Student: What is the target?

Tutor: A head decoration protein from Sphingomonadaceae, possibly just one domain of it. Every structure and outcome here is a computational prediction, and none comes from an assay.

Student: The target sequence is: MPNIPYGGEGVPSGVDTQEFSYVELLAGHTPEFLAVPGYQGDGSVALPAFSVVGVTAGNLALAEQDALPLAIGITSAPILANGDVQKVGLIRGGNFNLDALNWHASFDTDAKKIAAFEGAPTPTNIVLQKVG

The starting nanobody, numbered sequentially along its chain, is: QVQLQESGGGLVEAGGSLRLSCLGSGLLSDFNVMGWFRQAPGKEREFVASIKIGDGSTNYADSVKGRFTISRDNAKNTVYLQMSSLKPEDTAVYYCAGRLLSGKVVWGQGTQVTVSS

This is the structural model for those sequences.
Amino acid sequence: MPNIPYGGEGVPSGVDTQEFSYVELLAGHTPEFLAVPGYQGDGSVALPAFSVVGVTAGNLALAEQDALPLAIGITSAPILANGDVQKVGLIRGGNFNLDALNWHASFDTDAKKIAAFEGAPTPTNIVLQKVG
Amino acid sequence: QVQLQESGGGLVEAGGSLRLSCLGSGLLSDFNVMGWFRQAPGKEREFVASIKIGDGSTNYADSVKGRFTISRDNAKNTVYLQMSSLKPEDTAVYYCAGRLLSGKVVWGQGTQVTVSS
Repeated sequence: MPNIPYGGEGVPSGVDTQEFSYVELLAGHTPEFLAVPGYQGDGSVALPAFSVVGVTAGNLALAEQDALPLAIGITSAPILANGDVQKVGLIRGGNFNLDALNWHASFDTDAKKIAAFEGAPTPTNIVLQKVG
Repeated sequence: QVQLQESGGGLVEAGGSLRLSCLGSGLLSDFNVMGWFRQAPGKEREFVASIKIGDGSTNYADSVKGRFTISRDNAKNTVYLQMSSLKPEDTAVYYCAGRLLSGKVVWGQGTQVTVSS
């Protein structure tokens, strides 16, 4: 965990002065990072960047561990909860730190997260790892 | 190692019916969810239907709602897809899939369904 000190000590704002933690997005250089266009959210719910998603009724939504359809990719940018259709690039390849991604709560173990893209209905070249 | 085997595919006239079966080598209770996907020539594999093993709740693609029914028989370790009012656009290879409690996904090898007009 990288240490980037933040010196807000003595300020009575409820802000805890702590060492800045860093969670690296990439866990390696292979497979090669790939993002493709052609995906969208409908703006009904917010999706942060780097959310693990599937497609439901033509729109991206957080992939759930106990449901099909299965995870197909990782969002490259946020989708705002603004009620509007928003086009976004979908990451379909790369080697990622599973702790840097946004997961539906049903992915409650590292083993489930590592397996999230196994058997994706649309082929992906995504590998997930835990970075110590 | 859990394996899934589809059966029941074939040639059927438009408007007809067909029942697909998916037999697991293990218990259905080893899965969170099981379901069916299909892939037509030149298209991506698409979701058709799923059933959560714990509570029996089902989910369907809009294109098949009202025509297809997914069900299970725990004693036979089998999931079924009853297809009715079949259309030529339902022609595809149908795959059974399931997500194990571990999070691992298992796929069958597929069974061809051809709907003639």

Where is the site?

Tutor: It spans two target loops, Glu64 to Leu70 and Glu118 to Pro121, and a helical stretch from Ala111 to Ala116. Each mutant is compared with the parent sequence, the best design so far.

Student: Do glycine 35 to isoleucine in CDR1 and arginine 99 to lysine in CDR3 give better predicted affinity?

Tutor: Yes, far better, and both enter the parent sequence. Ile35 rests against target Leu68, which glycine hardly reached. Arg99 hydrogen-bonded to the target backbone at Gln65, whereas Lys99 does so at Glu64 and Ala67. Binder Val105 also gains a backbone bond with target Glu118. Added hydrophobic contact and a well-placed amine may both help, but their effects cannot be separated.

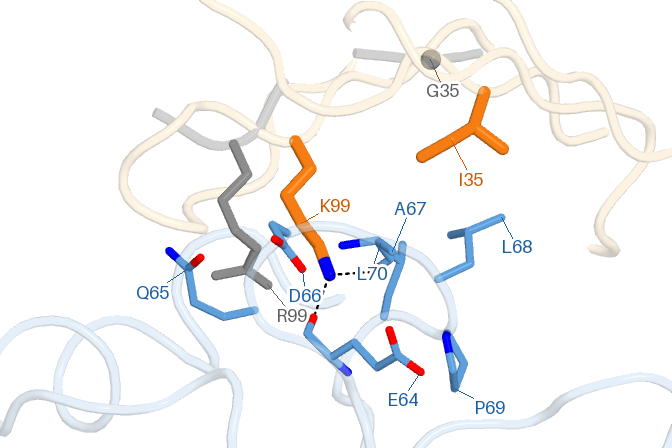
Glycine 35 to isoleucine and arginine 99 to lysine beside target Glu64 to Leu70, with old side chains gray, new ones orange and target residues blue. Dashes in these pictures mark polar contacts in a single prediction; some don't hold up in repeat predictions, and the text doesn't count them.

Student: Does the mutant with leucine 101 to serine and valine 105 to isoleucine, both in CDR3, lose predicted affinity?

Tutor: Yes, a great deal, and no reliable pose emerges. Leu101 made a backbone bond to target Gln65, while Val105 lay against target Leu70 and Gly119. Either edit could be responsible.

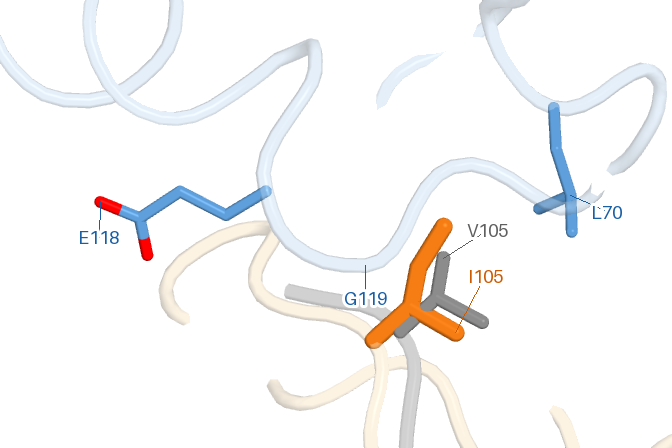
Valine 105 to isoleucine near target Leu70, Glu118 and Gly119.

Student: If CDR3 carried glycine 103 to alanine, would predicted binding strengthen?

Tutor: No, it would weaken sharply. Glycine only grazed target Gln65, and alanine touches Gln65, Lys112 and Ala115. However, binder Ser102 loses its backbone bond to Gln65, so even a methyl group may disturb this loop.

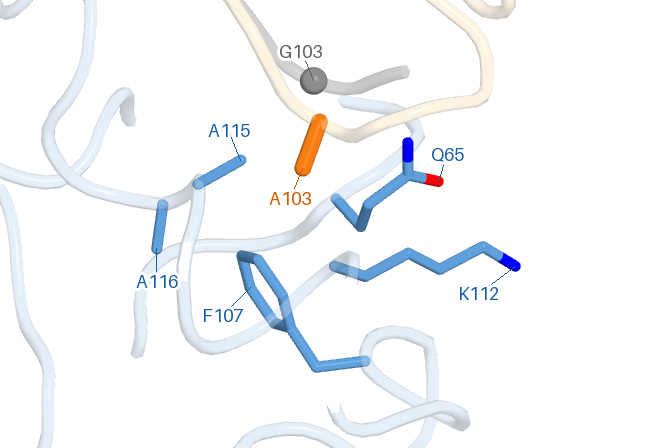
Glycine 103 to alanine beside target Gln65, Lys112 and Ala115.

Student: Does serine 50 to arginine in CDR2 improve predicted affinity?

Tutor: No, it is far poorer, with no dependable pose. Serine sat at the fringe of target Leu68, and a long, charged side chain probably suits that hydrophobic spot badly.

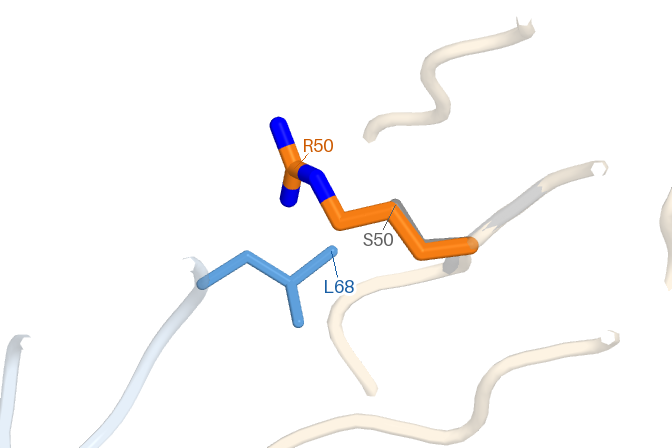
Serine 50 to arginine near target Leu68, overlaid on the parent's pose.

Student: Does serine 102 to phenylalanine in CDR3 cost predicted affinity?

Tutor: Yes, heavily. Serine's backbone bond to target Gln65 disappears, and phenylalanine only brushes Gln65, Lys112 and Ala115. The ring seems to displace the loop for little return.

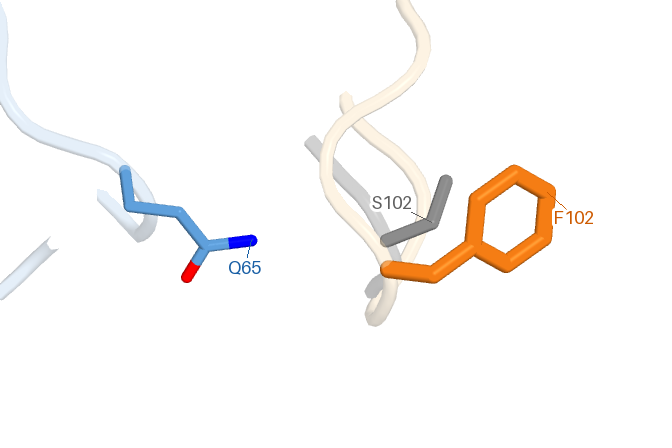
Serine 102 to phenylalanine beside target Gln65.

Student: With lysine 99 to methionine, would modelled binding get stronger?

Tutor: No, much weaker, and the pose becomes uncertain. Methionine has similar reach but lacks the amine, so it cannot replace lysine's hydrogen bonds to the target backbone at Glu64 and Ala67. Those bonds probably anchor CDR3.

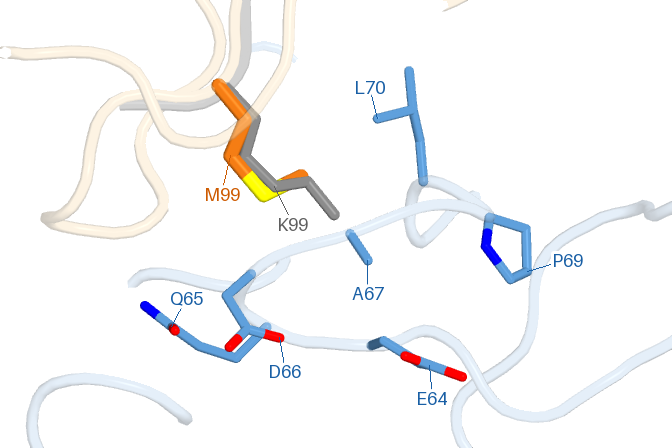
Lysine 99 to methionine near target Glu64 to Ala67, overlaid on the parent's pose.

Student: Do lysine 52 to tyrosine in CDR2 and glycine 103 to histidine give better predicted affinity?

Tutor: No, far poorer. Tyr52 contacts target Ala67, which lysine scarcely reached, and bonds to the Leu68 backbone. His103 bonds to target Gln65 and Asp66. Yet binder Ser102 again loses its bond to Gln65. Loop distortion is plausible, though neither edit can be singled out.

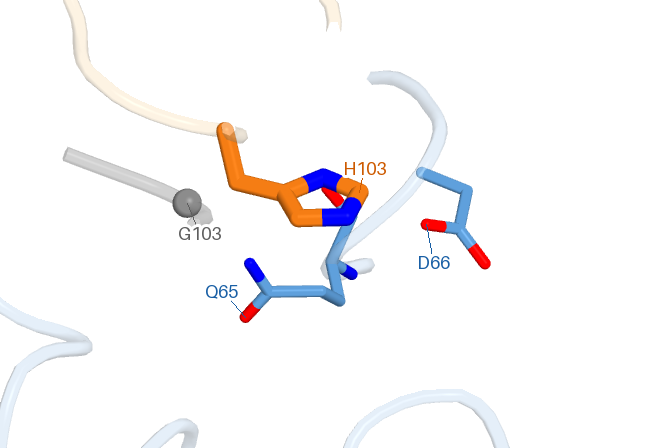
Glycine 103 to histidine beside target Gln65 and Asp66.

Student: Does the valine 105 to tyrosine mutant lose predicted affinity?

Tutor: Yes, drastically, with no convincing pose. Valine fitted against target Leu70 and Gly119 while its backbone paired with Glu118. An aromatic ring is probably too large there.

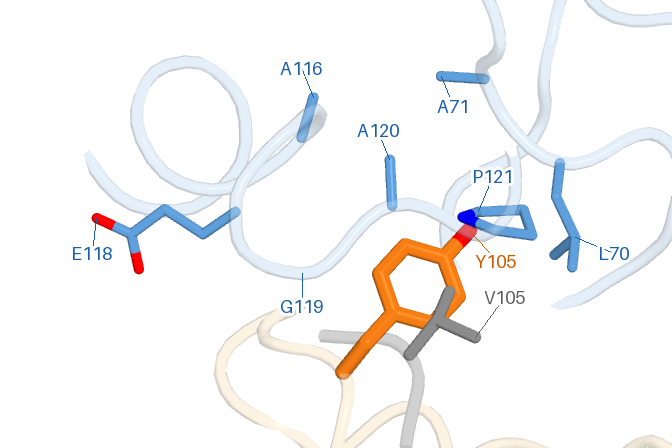
Valine 105 to tyrosine among target Leu70, Glu118, Gly119 and Pro121.

Student: If the binder carried serine 102 to leucine, would predicted binding strengthen?

Tutor: Yes, it would, and the parent sequence takes this edit. Unlike phenylalanine, leucine keeps the backbone bond to target Gln65. Binder Lys99 trades contact with target Asp66 for Leu70. Leucine itself adds no steady contact, so the reason for the gain is unclear.

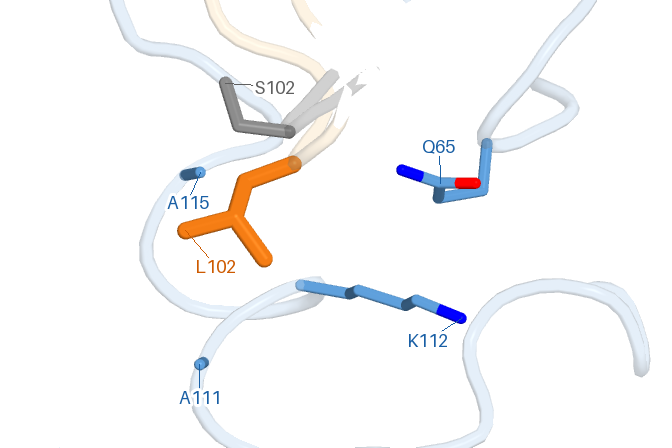
Serine 102 to leucine near target Gln65, Ala111, Lys112 and Ala115.

Student: Does lysine 104 to serine in CDR3 give better predicted affinity?

Tutor: Yes, better, so it is carried forward too. Both residues lie against target Glu118, and the contacts do not explain the difference. Lysine formed no salt bridge with that glutamate, so its charge may have contributed little.

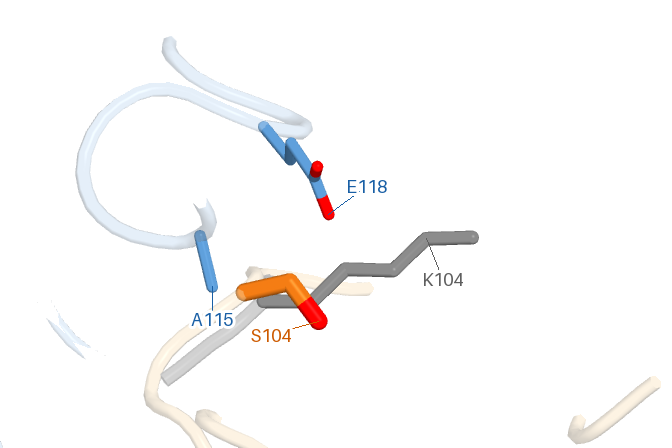
Lysine 104 to serine beside target Ala115 and Glu118.

Student: Does valine 105 to asparagine reduce predicted affinity?

Tutor: Yes, greatly. Asparagine keeps valine's contacts and adds a bond to the backbone of target Glu118, but binder Leu102 loses its bond to target Gln65. A polar amide is probably a poor neighbor for target Leu70.

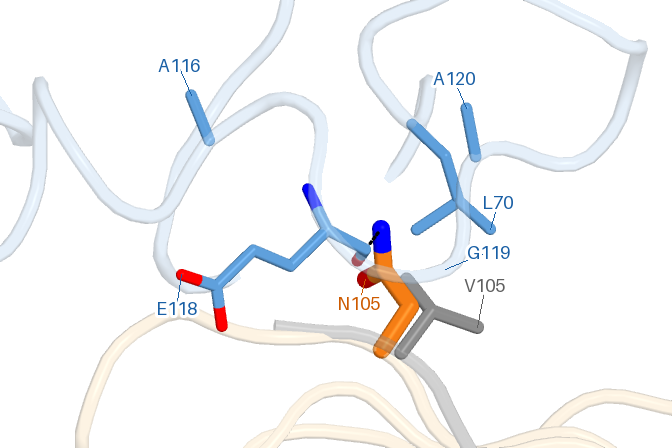
Valine 105 to asparagine beside target Leu70, Glu118 and Gly119.

Student: Would glycine 103 to arginine make modelled binding stronger?

Tutor: No, far weaker, without a trustworthy pose. Glycine lies just within reach of target Gln65, Ala115 and Ala116. As with alanine, the loop may lack room for a side chain, or may need glycine's backbone freedom.

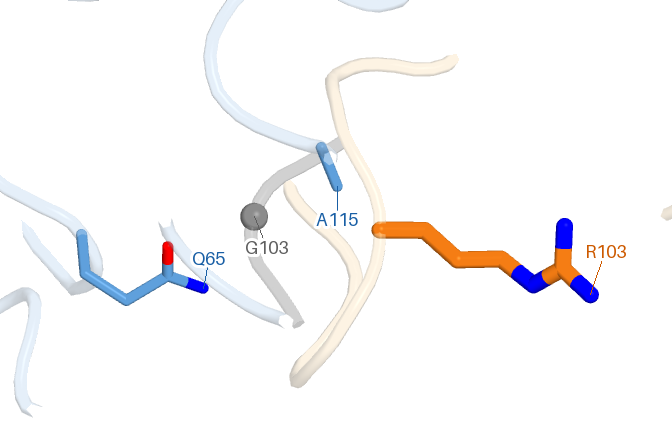
Glycine 103 to arginine near target Gln65 and Ala115.

Student: Does aspartate 30 to asparagine in CDR1 improve predicted affinity?

Tutor: No, it is about equal, and the parent sequence stays. Neither residue touches the target consistently, which may be why removing the charge matters little.

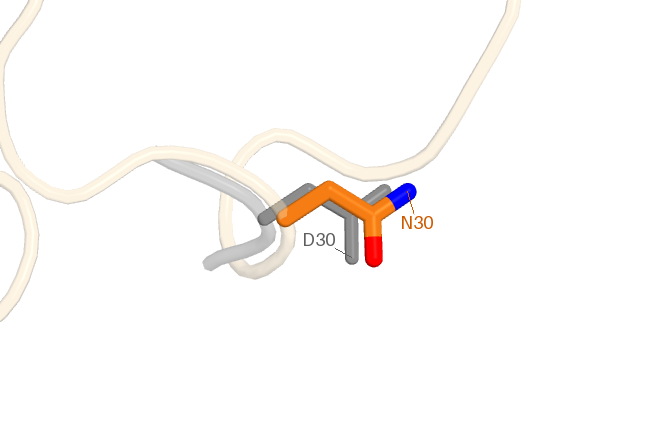
Aspartate 30 to asparagine, with no target residue close enough to draw.

Student: Does the isoleucine 35 to phenylalanine mutant lose predicted affinity?

Tutor: Yes, a large amount, and no clear pose remains. Isoleucine nestled against target Leu68. Phenylalanine is also hydrophobic, so its bulk and flat shape are the likely trouble.

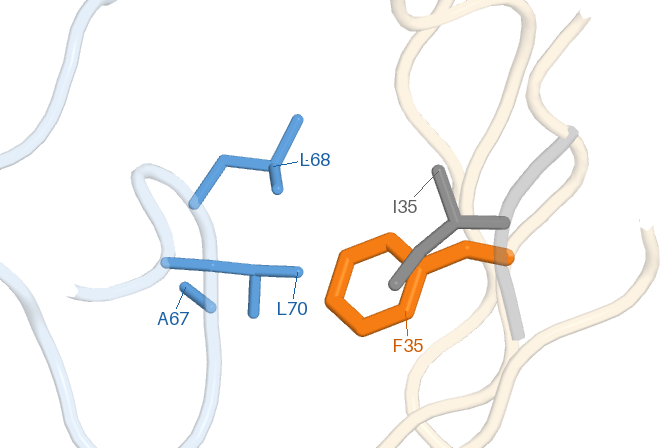
Isoleucine 35 to phenylalanine near target Ala67, Leu68 and Leu70.

Student: With lysine 52 to tyrosine alone, would predicted binding strengthen?

Tutor: No, it would weaken. Tyrosine again reaches target Ala67 and bonds to the Leu68 backbone, and binder Glu44 gains bonds to target Tyr39 and Arg92. But binder Lys99 loses a bond the parent makes to the Gln65 backbone, perhaps outweighing those additions.

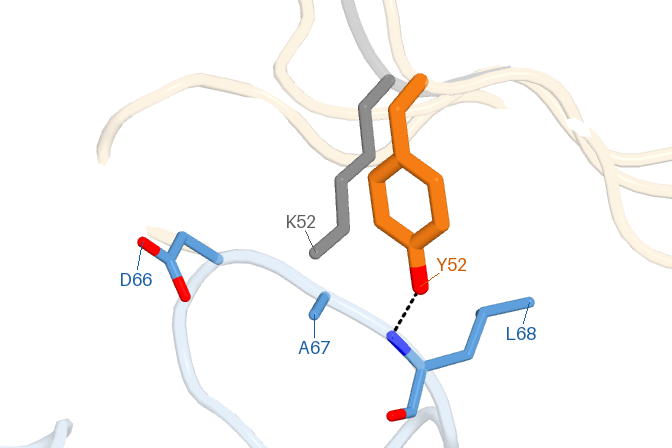
Lysine 52 to tyrosine beside target Asp66, Ala67 and Leu68.

Student: Does valine 105 to histidine give better predicted affinity?

Tutor: No, far poorer, and the pose is unreliable. Histidine is bigger and more polar than valine, and both traits probably suit the space by target Leu70 and Gly119 badly.

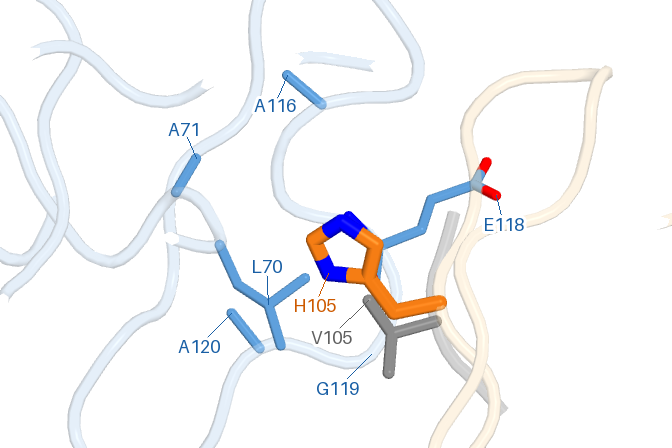
Valine 105 to histidine near target Leu70, Glu118 and Gly119.

Student: Does the mutant with isoleucine 35 to leucine and serine 50 to histidine lose predicted affinity?

Tutor: Yes, it does. Leu35 keeps the contact with target Leu68, and His50 presses on that same residue, which serine barely reached. Binder Glu44 gains bonds to target Tyr39 and Arg92. No lost contact explains the decline, and either edit might worsen the fit.

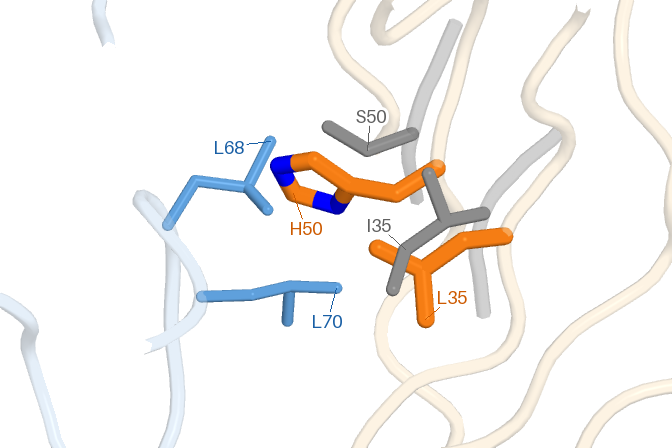
Isoleucine 35 to leucine and serine 50 to histidine beside target Leu68 and Leu70.

Student: If the binder carried serine 104 to asparagine and valine 105 to alanine, would predicted binding strengthen?

Tutor: No, it would weaken greatly. Asn104 adds a hydrogen bond to target Glu118 and contact with Ala115. Ala105 keeps the backbone pairing with Glu118 but no longer reaches Leu70. That missing hydrophobic contact may matter, though the edits are not separated.

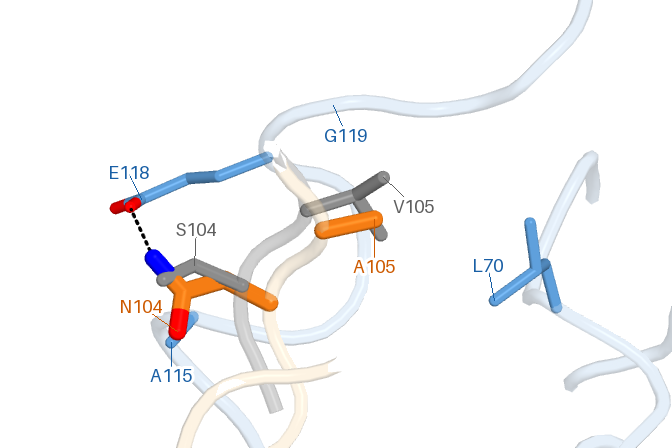
Serine 104 to asparagine and valine 105 to alanine beside target Leu70, Ala115, Glu118 and Gly119.

Student: Which design is best overall?

Tutor: The one combining glycine 35 to isoleucine, arginine 99 to lysine, serine 102 to leucine and lysine 104 to serine. It is predicted to bind far better than the starting nanobody, with a confidently modelled interface.

Its sequence is: QVQLQESGGGLVEAGGSLRLSCLGSGLLSDFNVMIWFRQAPGKEREFVASIKIGDGSTNYADSVKGRFTISRDNAKNTVYLQMSSLKPEDTAVYYCAGKLLLGSVVWGQGTQVTVSS

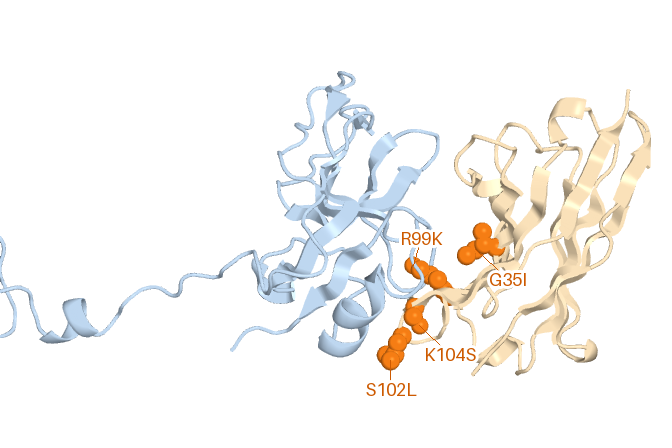
The whole final complex, with the target pale blue, the binder pale orange and side chains that differ from the start as orange spheres.

Student: So what does this target want from a binder?

Tutor: The predictions favor hydrophobic cover for its two loop leucines: binder Ile35 and Phe47 on target Leu68, and binder Phe37, Val105 and Trp107 on target Leu70. They also favor hydrogen bonds to the target's backbone, from binder Lys99 to Glu64, Gln65 and Ala67, from Val105 to Glu118, and from Trp107 to Gly119. The backbone of binder Leu101 and Leu102 holds target Gln65.

In the binder, that means an amine at 99, a branched aliphatic side chain at 35, leucine at 102, glycine at 103, serine at 104 and compact, nonpolar valine at 105. The predictions disfavor aromatic rings at 35, 52, 102 and 105, arginine at 50, polar residues at 105 and side chains at 103. Extra contacts often accompany weaker predicted binding here, especially when an existing bond to target Gln65 is lost.